The target is a DUF4123 domain-containing protein from Burkholderiaceae.

Target sequence: MSAALDEILDRAIYRFGPLARLYALVDGMLAQMHGFGYPEPGAGSWGLFSMTADAPLVQAGPWLMDTAKATASNLAVATGLAAGAGGTSWLISQQDLRPLADALTQRLNARMPDGTVSLVRWYDARLLPEIAGGVMTQEQREMFFMPVVDWMVEVGGQLTRVWTSYA

Starting minibinder: MVKIVIPQFKIYKEALKDDPDVVFEVGKLISFLEKIAKDGYKPELLDELVSLSKKAMKVVKSNAFKDIANMYIDYVS

Backbone model:
Amino acid sequence: MSAALDEILDRAIYRFGPLARLYALVDGMLAQMHGFGYPEPGAGSWGLFSMTADAPLVQAGPWLMDTAKATASNLAVATGLAAGAGGTSWLISQQDLRPLADALTQRLNARMPDGTVSLVRWYDARLLPEIAGGVMTQEQREMFFMPVVDWMVEVGGQLTRVWTSYA
Amino acid sequence: MVKIVIPQFKIYKEALKDDPDVVFEVGKLISFLEKIAKDGYKPELLDELVSLSKKAMKVVKSNAFKDIANMYIDYVS
């Protein structure tokens, strides 16, 4: 985990208290496509497609990892994607793994202007900045990002902040 | 665009390889898209693309799959 992420987490703990935790959000499809293999079930990790209509594809969906509790092998997928073209999202939240995962899962499907419900691929680190900045209104961003205090994406080792609750 | 969606369909097909209806219908869709990647898209292909995509969506029954299939249909339409 990079020195930049450590400093960002330290600042969040200072501002919001010791319950602030750093999570990785990994697109399982990109992990497989880029040769890392799928993330695996285990301590500190949860597949967001679990308990949804997309559960049969959970391996290739979004995975949330508590960086303090996840296995070294799952964290290696997250850091490997962050360094490469696939990308990783980094979230800071005061919520525990499962409540945060549940909140994020509720955000997977959006009602489109034509009335249909579609999956929104915001968990693809390459796409989130355009979705948040180019598609969402400010009110929609405030509602979407409410579970977190900080949301960053890292692609090719370039860390970009998409949302922050402070400053 | 077609070269971006083909690997994603292949990932979903492999993840669901125990369902022979998925393997069959998604395999047909993938083969059709590979021909488009080689020969280029033409408007007369739209009806078959939509038909193959709907058959694949019927057997996969996944919002993640439908998203990718509909994204490509919207792209070429």
């Amino acid at each position: 985990m990079s020195a930049a992420l450590d400093e960002i987490l330290d600042r969040a703990i200072y501002r919001f208290g010791p319950l602030a935790r750093l999570y990785a959000l990994v697109d399982g499809m990109l992990a497989q496509m880029h040769g890392f293999g799928y993330p695996e079930p285990g301590a500190g990790s949860w597949g967001l497609f679990s308990m949804t209509a997309d559960a049969p594809l959970v391996q290739a969906g979004p995975w949330l990892m508590d960086t303090a509790k996840a296995t070294a092998s799952n964290l290696a997928v997250a850091t490997g994607l962050a360094a490469g073209a696939g990308g990783t999202s980094w979230l800071i939240s005061q919520q525990d793994l499962r409540p945060l995962a549940d909140a994020l899962t509720q955000r997977l499907n959006a009602r489109m202007p034509d009335g249909t419900v579609s999956l929104v691929r915001w968990y693809d680190a390459r796409l989130l900045p355009e979705i948040a900045g180019g598609v969402m209104t400010q009110e929609q961003r405030e509602m979407f990002f409410m579970p977190v205090v900080d949301w960053m994406v890292e692609v090719g080792g370039q860390l970009t902040r998409v949302w922050t609750s402070y400053a | 665009m077609v070269k971006i969606v083909i690997p994603q369909f292949k990932i979903y097909k492999e993840a669901l390889k125990d369902d022979p209806d998925v393997v069959f219908e998604v395999g047909k869709l993938i083969s059709f898209l590979e021909k488009i990647a080689k020969d280029g898209y033409k408007p007369e292909l739209l009806d078959e693309l939509v038909s193959l995509s709907k058959k694949a969506m019927k057997v996969v029954k996944s919002n993640a799959f439908k998203d990718i299939a509909n994204m490509y249909i919207d792209y070429v339409s």

All structures here are predictions, and the binding outcomes are computed from their interfaces rather than measured.

## Round 1: Y12S and N63L

Given Y12S and N63L, the binder is expected to fall far short of the starting design in binding the target. In the starting model, binder Tyr12 in helix 1 lies against target Met29, Leu57 and Ala60, while binder Asn63 in helix 4 makes a backbone hydrogen bond to target Asp54. The variant cannot be placed reliably. Losing the ring from that hydrophobic patch is a plausible cause, but either edit could be responsible, and both are dropped.

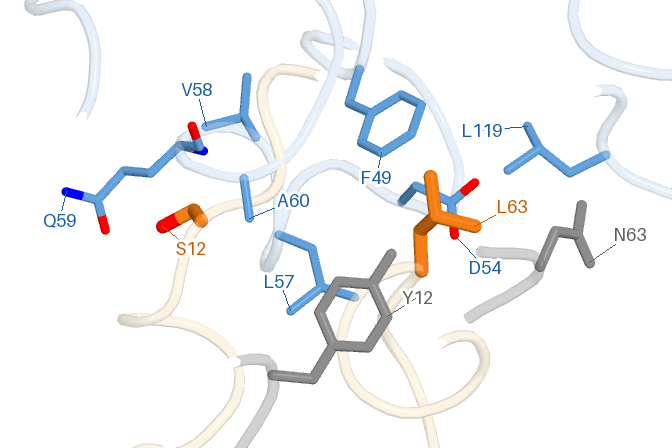
Y12S and N63L laid onto the earlier pose, with old side chains gray, new ones orange, and target residues, including Asp54, Leu57 and Ala60, blue. The close-ups each come from a single predicted structure, whose polar contacts are dashed; a bond that most other predictions lack is treated as absent in the text.

## Round 2: K61Y

K61Y is a probable impairment to modelled binding and is discarded. Binder Lys61, in the loop before helix 4, only grazes target Ala53, yet with tyrosine there the pose becomes uncertain. So light a contact does not explain the loss.

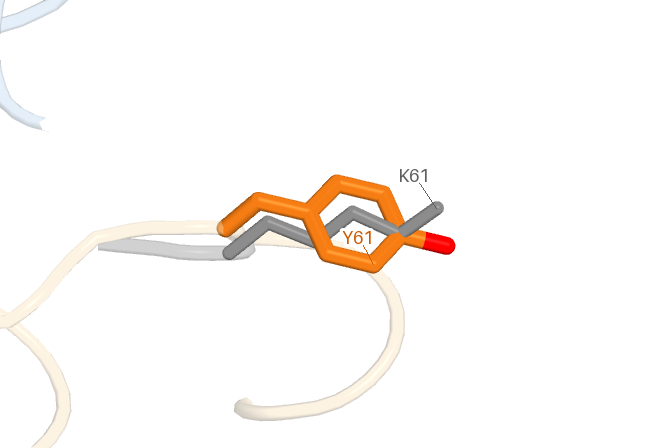
K61Y, with no target residue close enough to draw.

## Round 3: K58G and D67S

For K58G with D67S, the computed call is better, and both are carried forward. Binder position 58 in helix 3 has no lasting target contact either way, and position 67 in helix 4 brushes target Leu119 and Arg121 before and after. The new contacts come from binder Asn63, which now hydrogen-bonds to target Asn109 and rests on Leu119. A smaller, neutral serine may let helix 4 settle more comfortably, though neither edit can be credited alone.

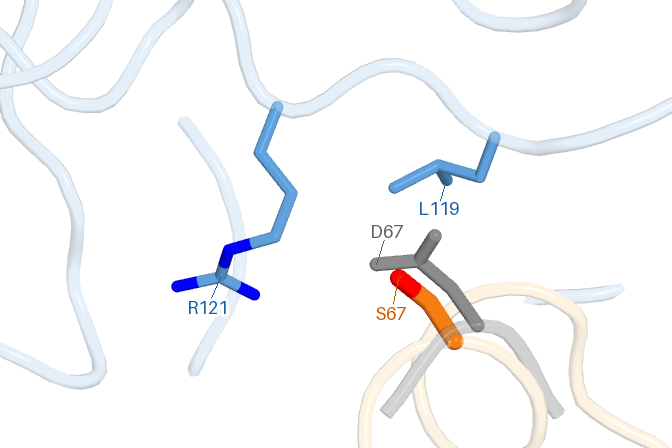
D67S beside target Leu119 and Arg121.

## Round 4: L46K

L46K appears detrimental to predicted binding, so leucine stays. Neither residue at this position in binder helix 3 keeps contact with the target. Trading a hydrophobic side chain for a charged one might disturb the binder's own packing, but the interface offers no explanation.

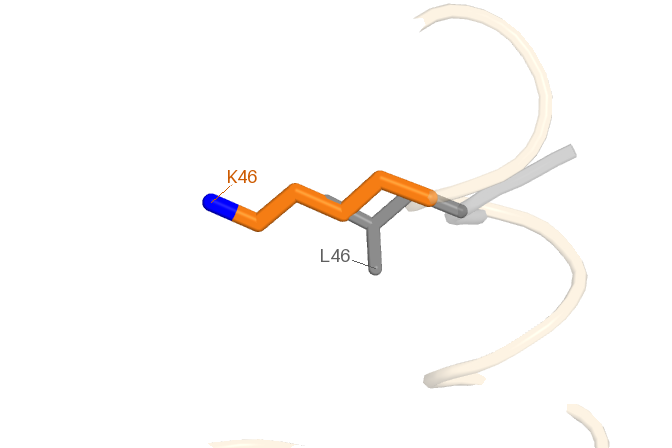
L46K, with no target residue within drawing range.

## Round 5: N63S and A64G

With N63S and A64G, the variant is expected to bind far less well than the best design so far, and is dropped. Both original binder residues make backbone hydrogen bonds to target Asp54; Asn63 also reaches target Asn109 and Leu119, and Ala64 sits against target Phe49. No dependable pose remains after the edits. Serine may be too short for Asn109, and glycine may loosen the start of helix 4, but these effects cannot be separated here.

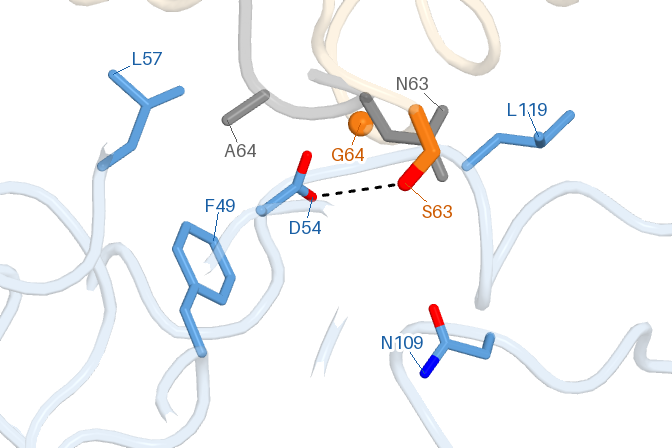
N63S and A64G with target Phe49, Asp54, Leu57, Asn109 and Leu119.

## Round 6: Y12R

Y12R is predicted to be a large impairment, so tyrosine stays. Once arginine replaces the binder ring that covers target Met29, Leu57 and Ala60, the complex has no convincing arrangement. This edit isolates position 12, and suggests that a flexible, charged side chain is a poor substitute on that nonpolar surface.

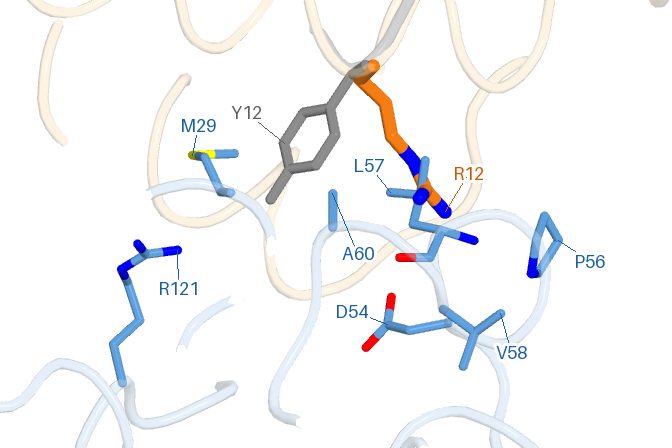
Y12R laid onto the earlier pose, near target Met29, Pro56, Leu57 and Ala60.

## Round 7: F65Y

For F65Y, the predicted call is worse, and the edit is set aside. Either ring, in binder helix 4, only skims target Leu57, so the contacts leave the result unexplained. The added hydroxyl could be awkward to accommodate within the binder itself.

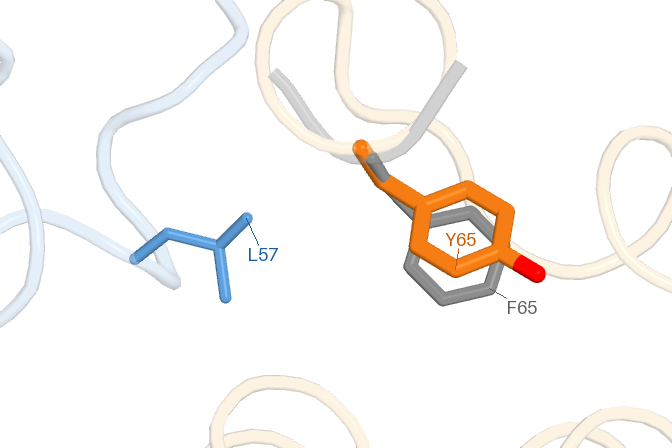
F65Y beside target Leu57.

## Round 8: S62R

S62R appears harmful to modelled binding and is not kept. Binder Ser62, in the loop leading into helix 4, hydrogen-bonds to target Asp54. Arginine might seem a natural partner for that acid, but it instead bonds to the backbone of target Ala53 and lies along Pro56 and Leu57. A short hydrogen-bond donor apparently fits this spot better than a long, positive one.

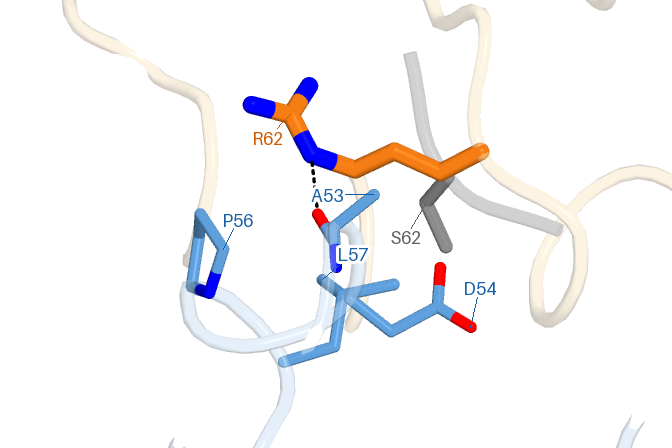
S62R with target Ala53, Asp54, Pro56 and Leu57.

## Round 9: N63H and A64K

Given N63H and A64K, binding is expected to fall far below that of the best design so far, and neither edit is retained. The original binder pair engages target Phe49, Asp54, Asn109 and Leu119, whereas the variant has no trustworthy placement. Lysine may crowd Phe49, and histidine may not reproduce asparagine's bond to Asn109; either could account for the loss.

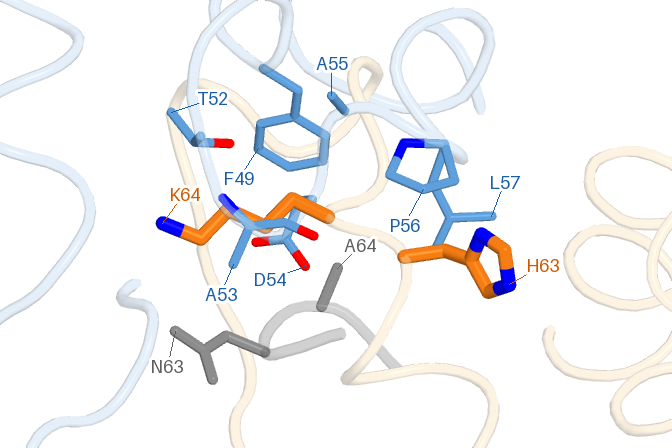
N63H and A64K laid onto the earlier pose, near target Phe49, Asp54 and Leu57.

## Round 10: Y75H

Y75H is a probable improvement in computed binding and joins K58G and D67S. Neither tyrosine nor histidine, far along binder helix 4, holds a steady contact with the target. Any benefit is presumably indirect, since the contacts do not account for it.

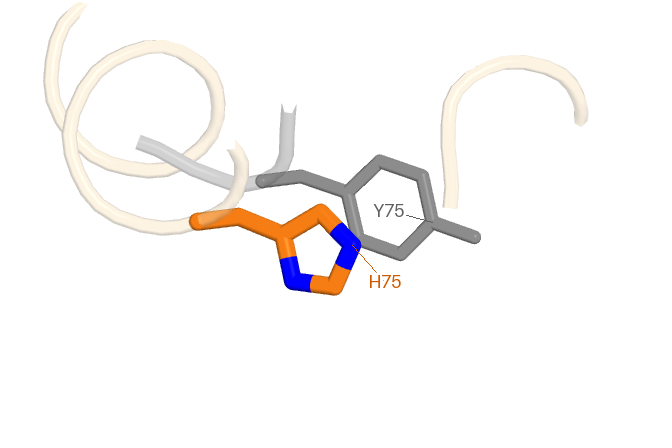
Y75H, with no target residue near enough to show.

## Round 11: Y12F and A15W

For Y12F with A15W, the prediction is far worse, and both are dropped. Beforehand, binder Tyr12 covers target Met29, Leu57 and Ala60, and binder Ala15, a turn further along helix 1, just reaches Leu57. Afterwards the pose is unresolved. Phenylalanine keeps the ring, which makes tryptophan's bulk the more tempting suspect, but a role for the tyrosine hydroxyl cannot be excluded.

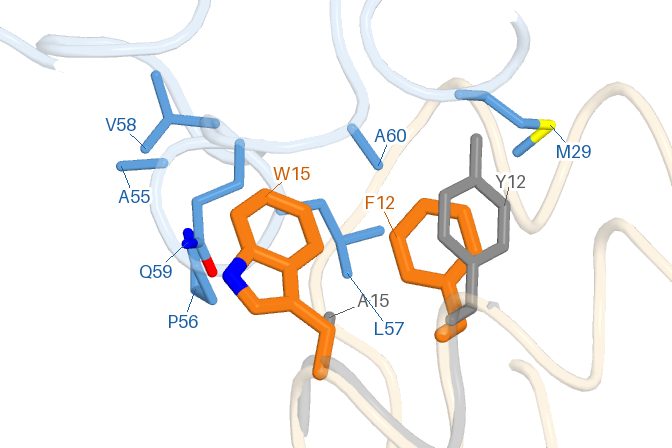
Y12F and A15W laid onto the earlier pose, near target Met29, Pro56, Leu57 and Ala60.

## Round 12: L46K

L46K, now on the design carrying His75, again appears detrimental to predicted binding and is discarded. Binder position 46 still has no persistent target contact with either side chain. The repeat is consistent with leucine supporting the binder's fold, though it does not establish that.

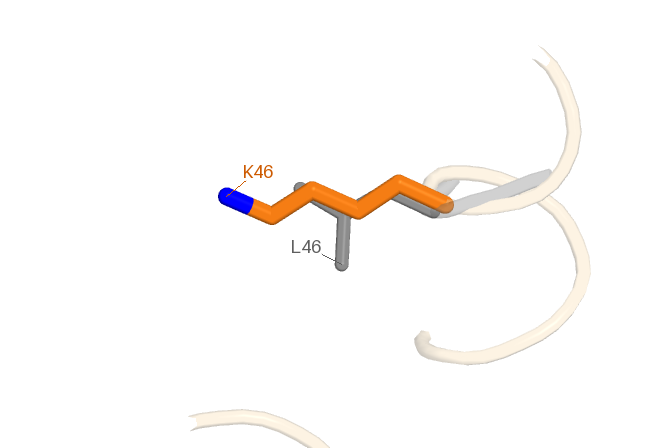
L46K, with no target residue close enough to appear.

## Round 13: P7K

Given P7K, the variant is expected to far surpass the best design so far in binding, and takes its place. Binder Pro7 in helix 1 grazes target Met33, while lysine has no stable target contact, so a new salt bridge across the interface is an unlikely reason.

Instead, the pose shifts. Binder Ile4 gains packing against target Gln32 and Met33, binder Gln8 leaves target Met29 and hydrogen-bonds to Tyr38, and binder Ile11 loses its packing against target Gln32 and Tyr38. Proline lacks the backbone NH used in helical hydrogen bonding, so replacing it may let helix 1 take a more regular shape and seat differently.

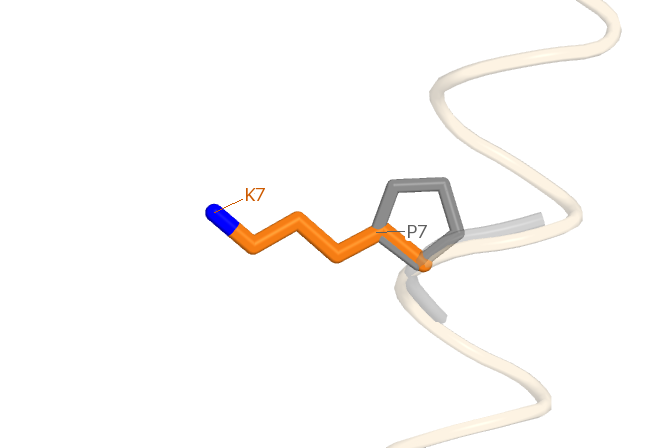
P7K with the old binder laid onto the new pose, and no target residue close enough to draw.

## Round 14: I11V

I11V registers as a large probable impairment in the model, so isoleucine stays. In the shifted pose, binder Ile11 in helix 1 touches target Pro56 and Gln59 only lightly, yet valine leaves no reliable docking. Those contacts do not explain the size of the loss; the missing carbon may matter to packing within the binder.

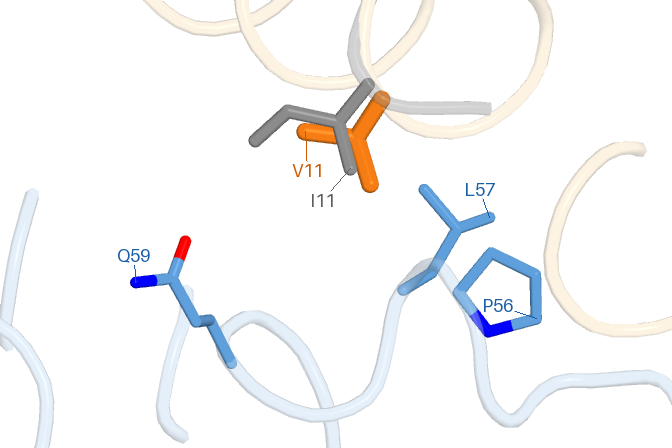
I11V laid onto the earlier pose, with target Pro56, Leu57 and Gln59.

## Round 15: A15Y

For A15Y, the computed call is far worse, and alanine is retained. Binder Ala15 rests on target Pro56. Tyrosine instead hydrogen-bonds to target Gln32 and Gln59 and packs against both and Ala60. Meanwhile, binder Tyr12 loses its packing on target Pro56, as does binder Ser62 on target Asp54. The large ring seems to gain its own contacts at the expense of a better overall fit.

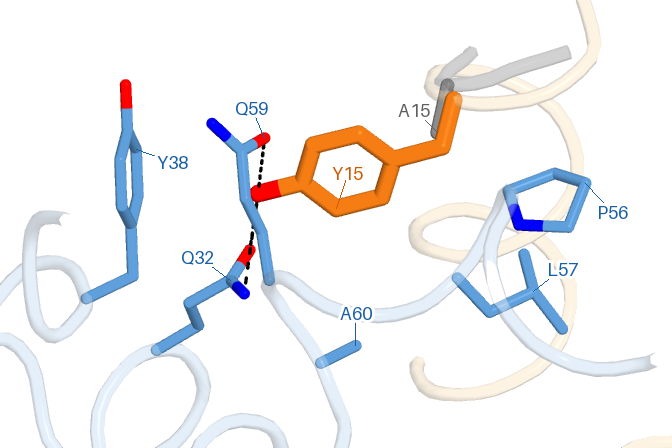
A15Y with the old binder laid onto the new pose, near target Gln32, Pro56, Gln59 and Ala60.

## Round 16: A64M

A64M appears severely detrimental to modelled binding and is dropped. Binder Ala64 now nestles among target Phe49, Asp54 and Leu57, with a backbone hydrogen bond to Asp54. The methionine variant finds no settled pose. Although hydrophobic, its side chain is probably too long to allow the close approach that this bond requires.

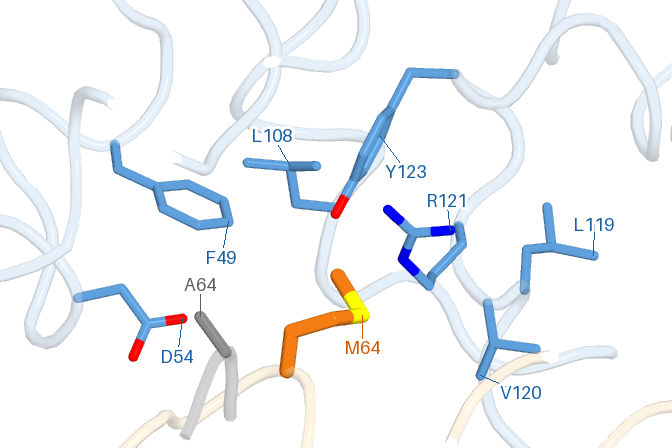
A64M with target residues including Phe49, Asp54, Leu119 and Arg121.

## Round 17: I4P and L16E

With I4P and L16E, both in binder helix 1, binding is expected to fall short of the best design so far, and neither is kept. Ile4 lies against target Met29, Gln32 and Met33; proline gives up Met33. Leu16 brushes target Pro56, whereas glutamate makes no lasting contact. Packing is also lost between binder Ser62 and target Asp54, and between binder Met71 and target Arg121. Reduced hydrophobic coverage could explain this, with either edit contributing.

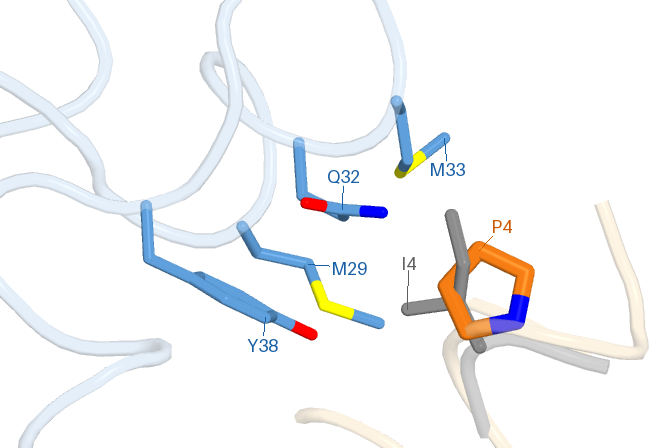
I4P with target Met29, Gln32, Met33 and Tyr38.

## Round 18: A64G

A64G is predicted to be a large impairment, so alanine stays. Glycine removes the binder methyl group that sits among target Phe49, Asp54 and Leu57, and the variant cannot be positioned with confidence. Since methionine also fares badly, the site appears to need a small side chain that fills the space and supports the helix.

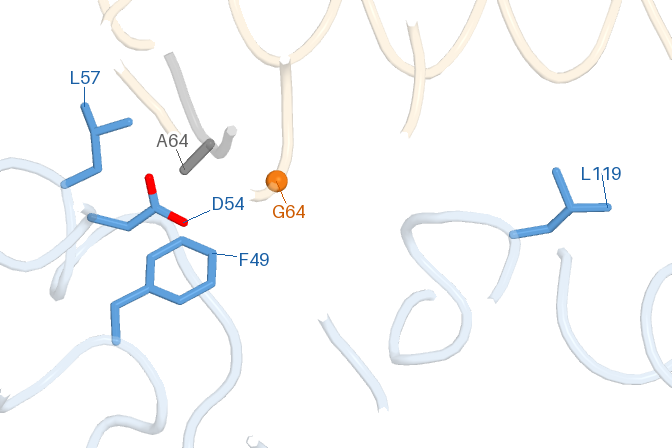
A64G with target Phe49, Asp54, Leu57 and Leu119.

## The resulting design

The overall best design carries P7K, K58G, D67S and Y75H. It is predicted to bind far better than the start, with a confidently modelled interface.

Final sequence: MVKIVIKQFKIYKEALKDDPDVVFEVGKLISFLEKIAKDGYKPELLDELVSLSKKAMGVVKSNAFKSIANMYIDHVS

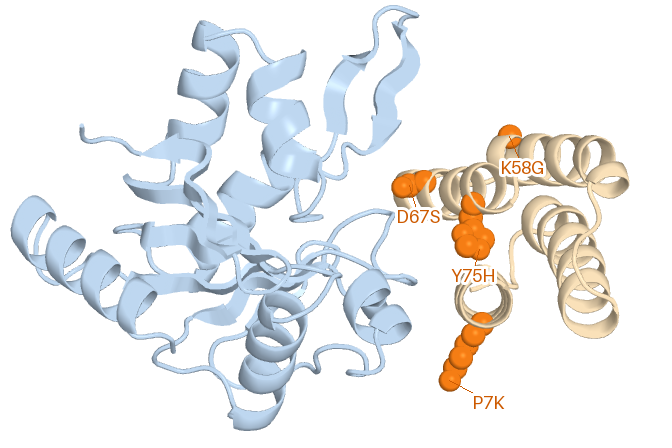
The whole final complex, with the target pale blue, the binder pale orange, and side chains that differ from the start as orange spheres.

## What this target wants

Along binder helix 1, the predictions favor a hydrophobic Ile4 against target Met29, Gln32 and Met33, a polar Gln8 bonding to target Tyr38 and Gln59, an aromatic Tyr12 over target Pro56 and Leu57, and a small Ala15 against Pro56. They also prefer lysine to proline at position 7 and isoleucine to valine at 11, despite little direct contact.

Around target Asp54, they favor compact binder residues: Ser62 as a short hydrogen-bond donor, then Asn63 and Ala64 bonding through the backbone, with asparagine also reaching target Asn109 and alanine fitting against target Phe49 and Leu57. Further along helix 4, binder Ser67 meets target Leu119, while the hydrophobic binder residues Ile68 and Met71 cover target Met29.

The predictions argue against bulk at binder positions 15 and 64, glycine at 64, arginine at 12 or 62, tyrosine at 61 or 65, and lysine at 46. Overall, they favor preserving the close fit around target Asp54, Pro56 and Leu57 over reaching for extra contacts with larger side chains.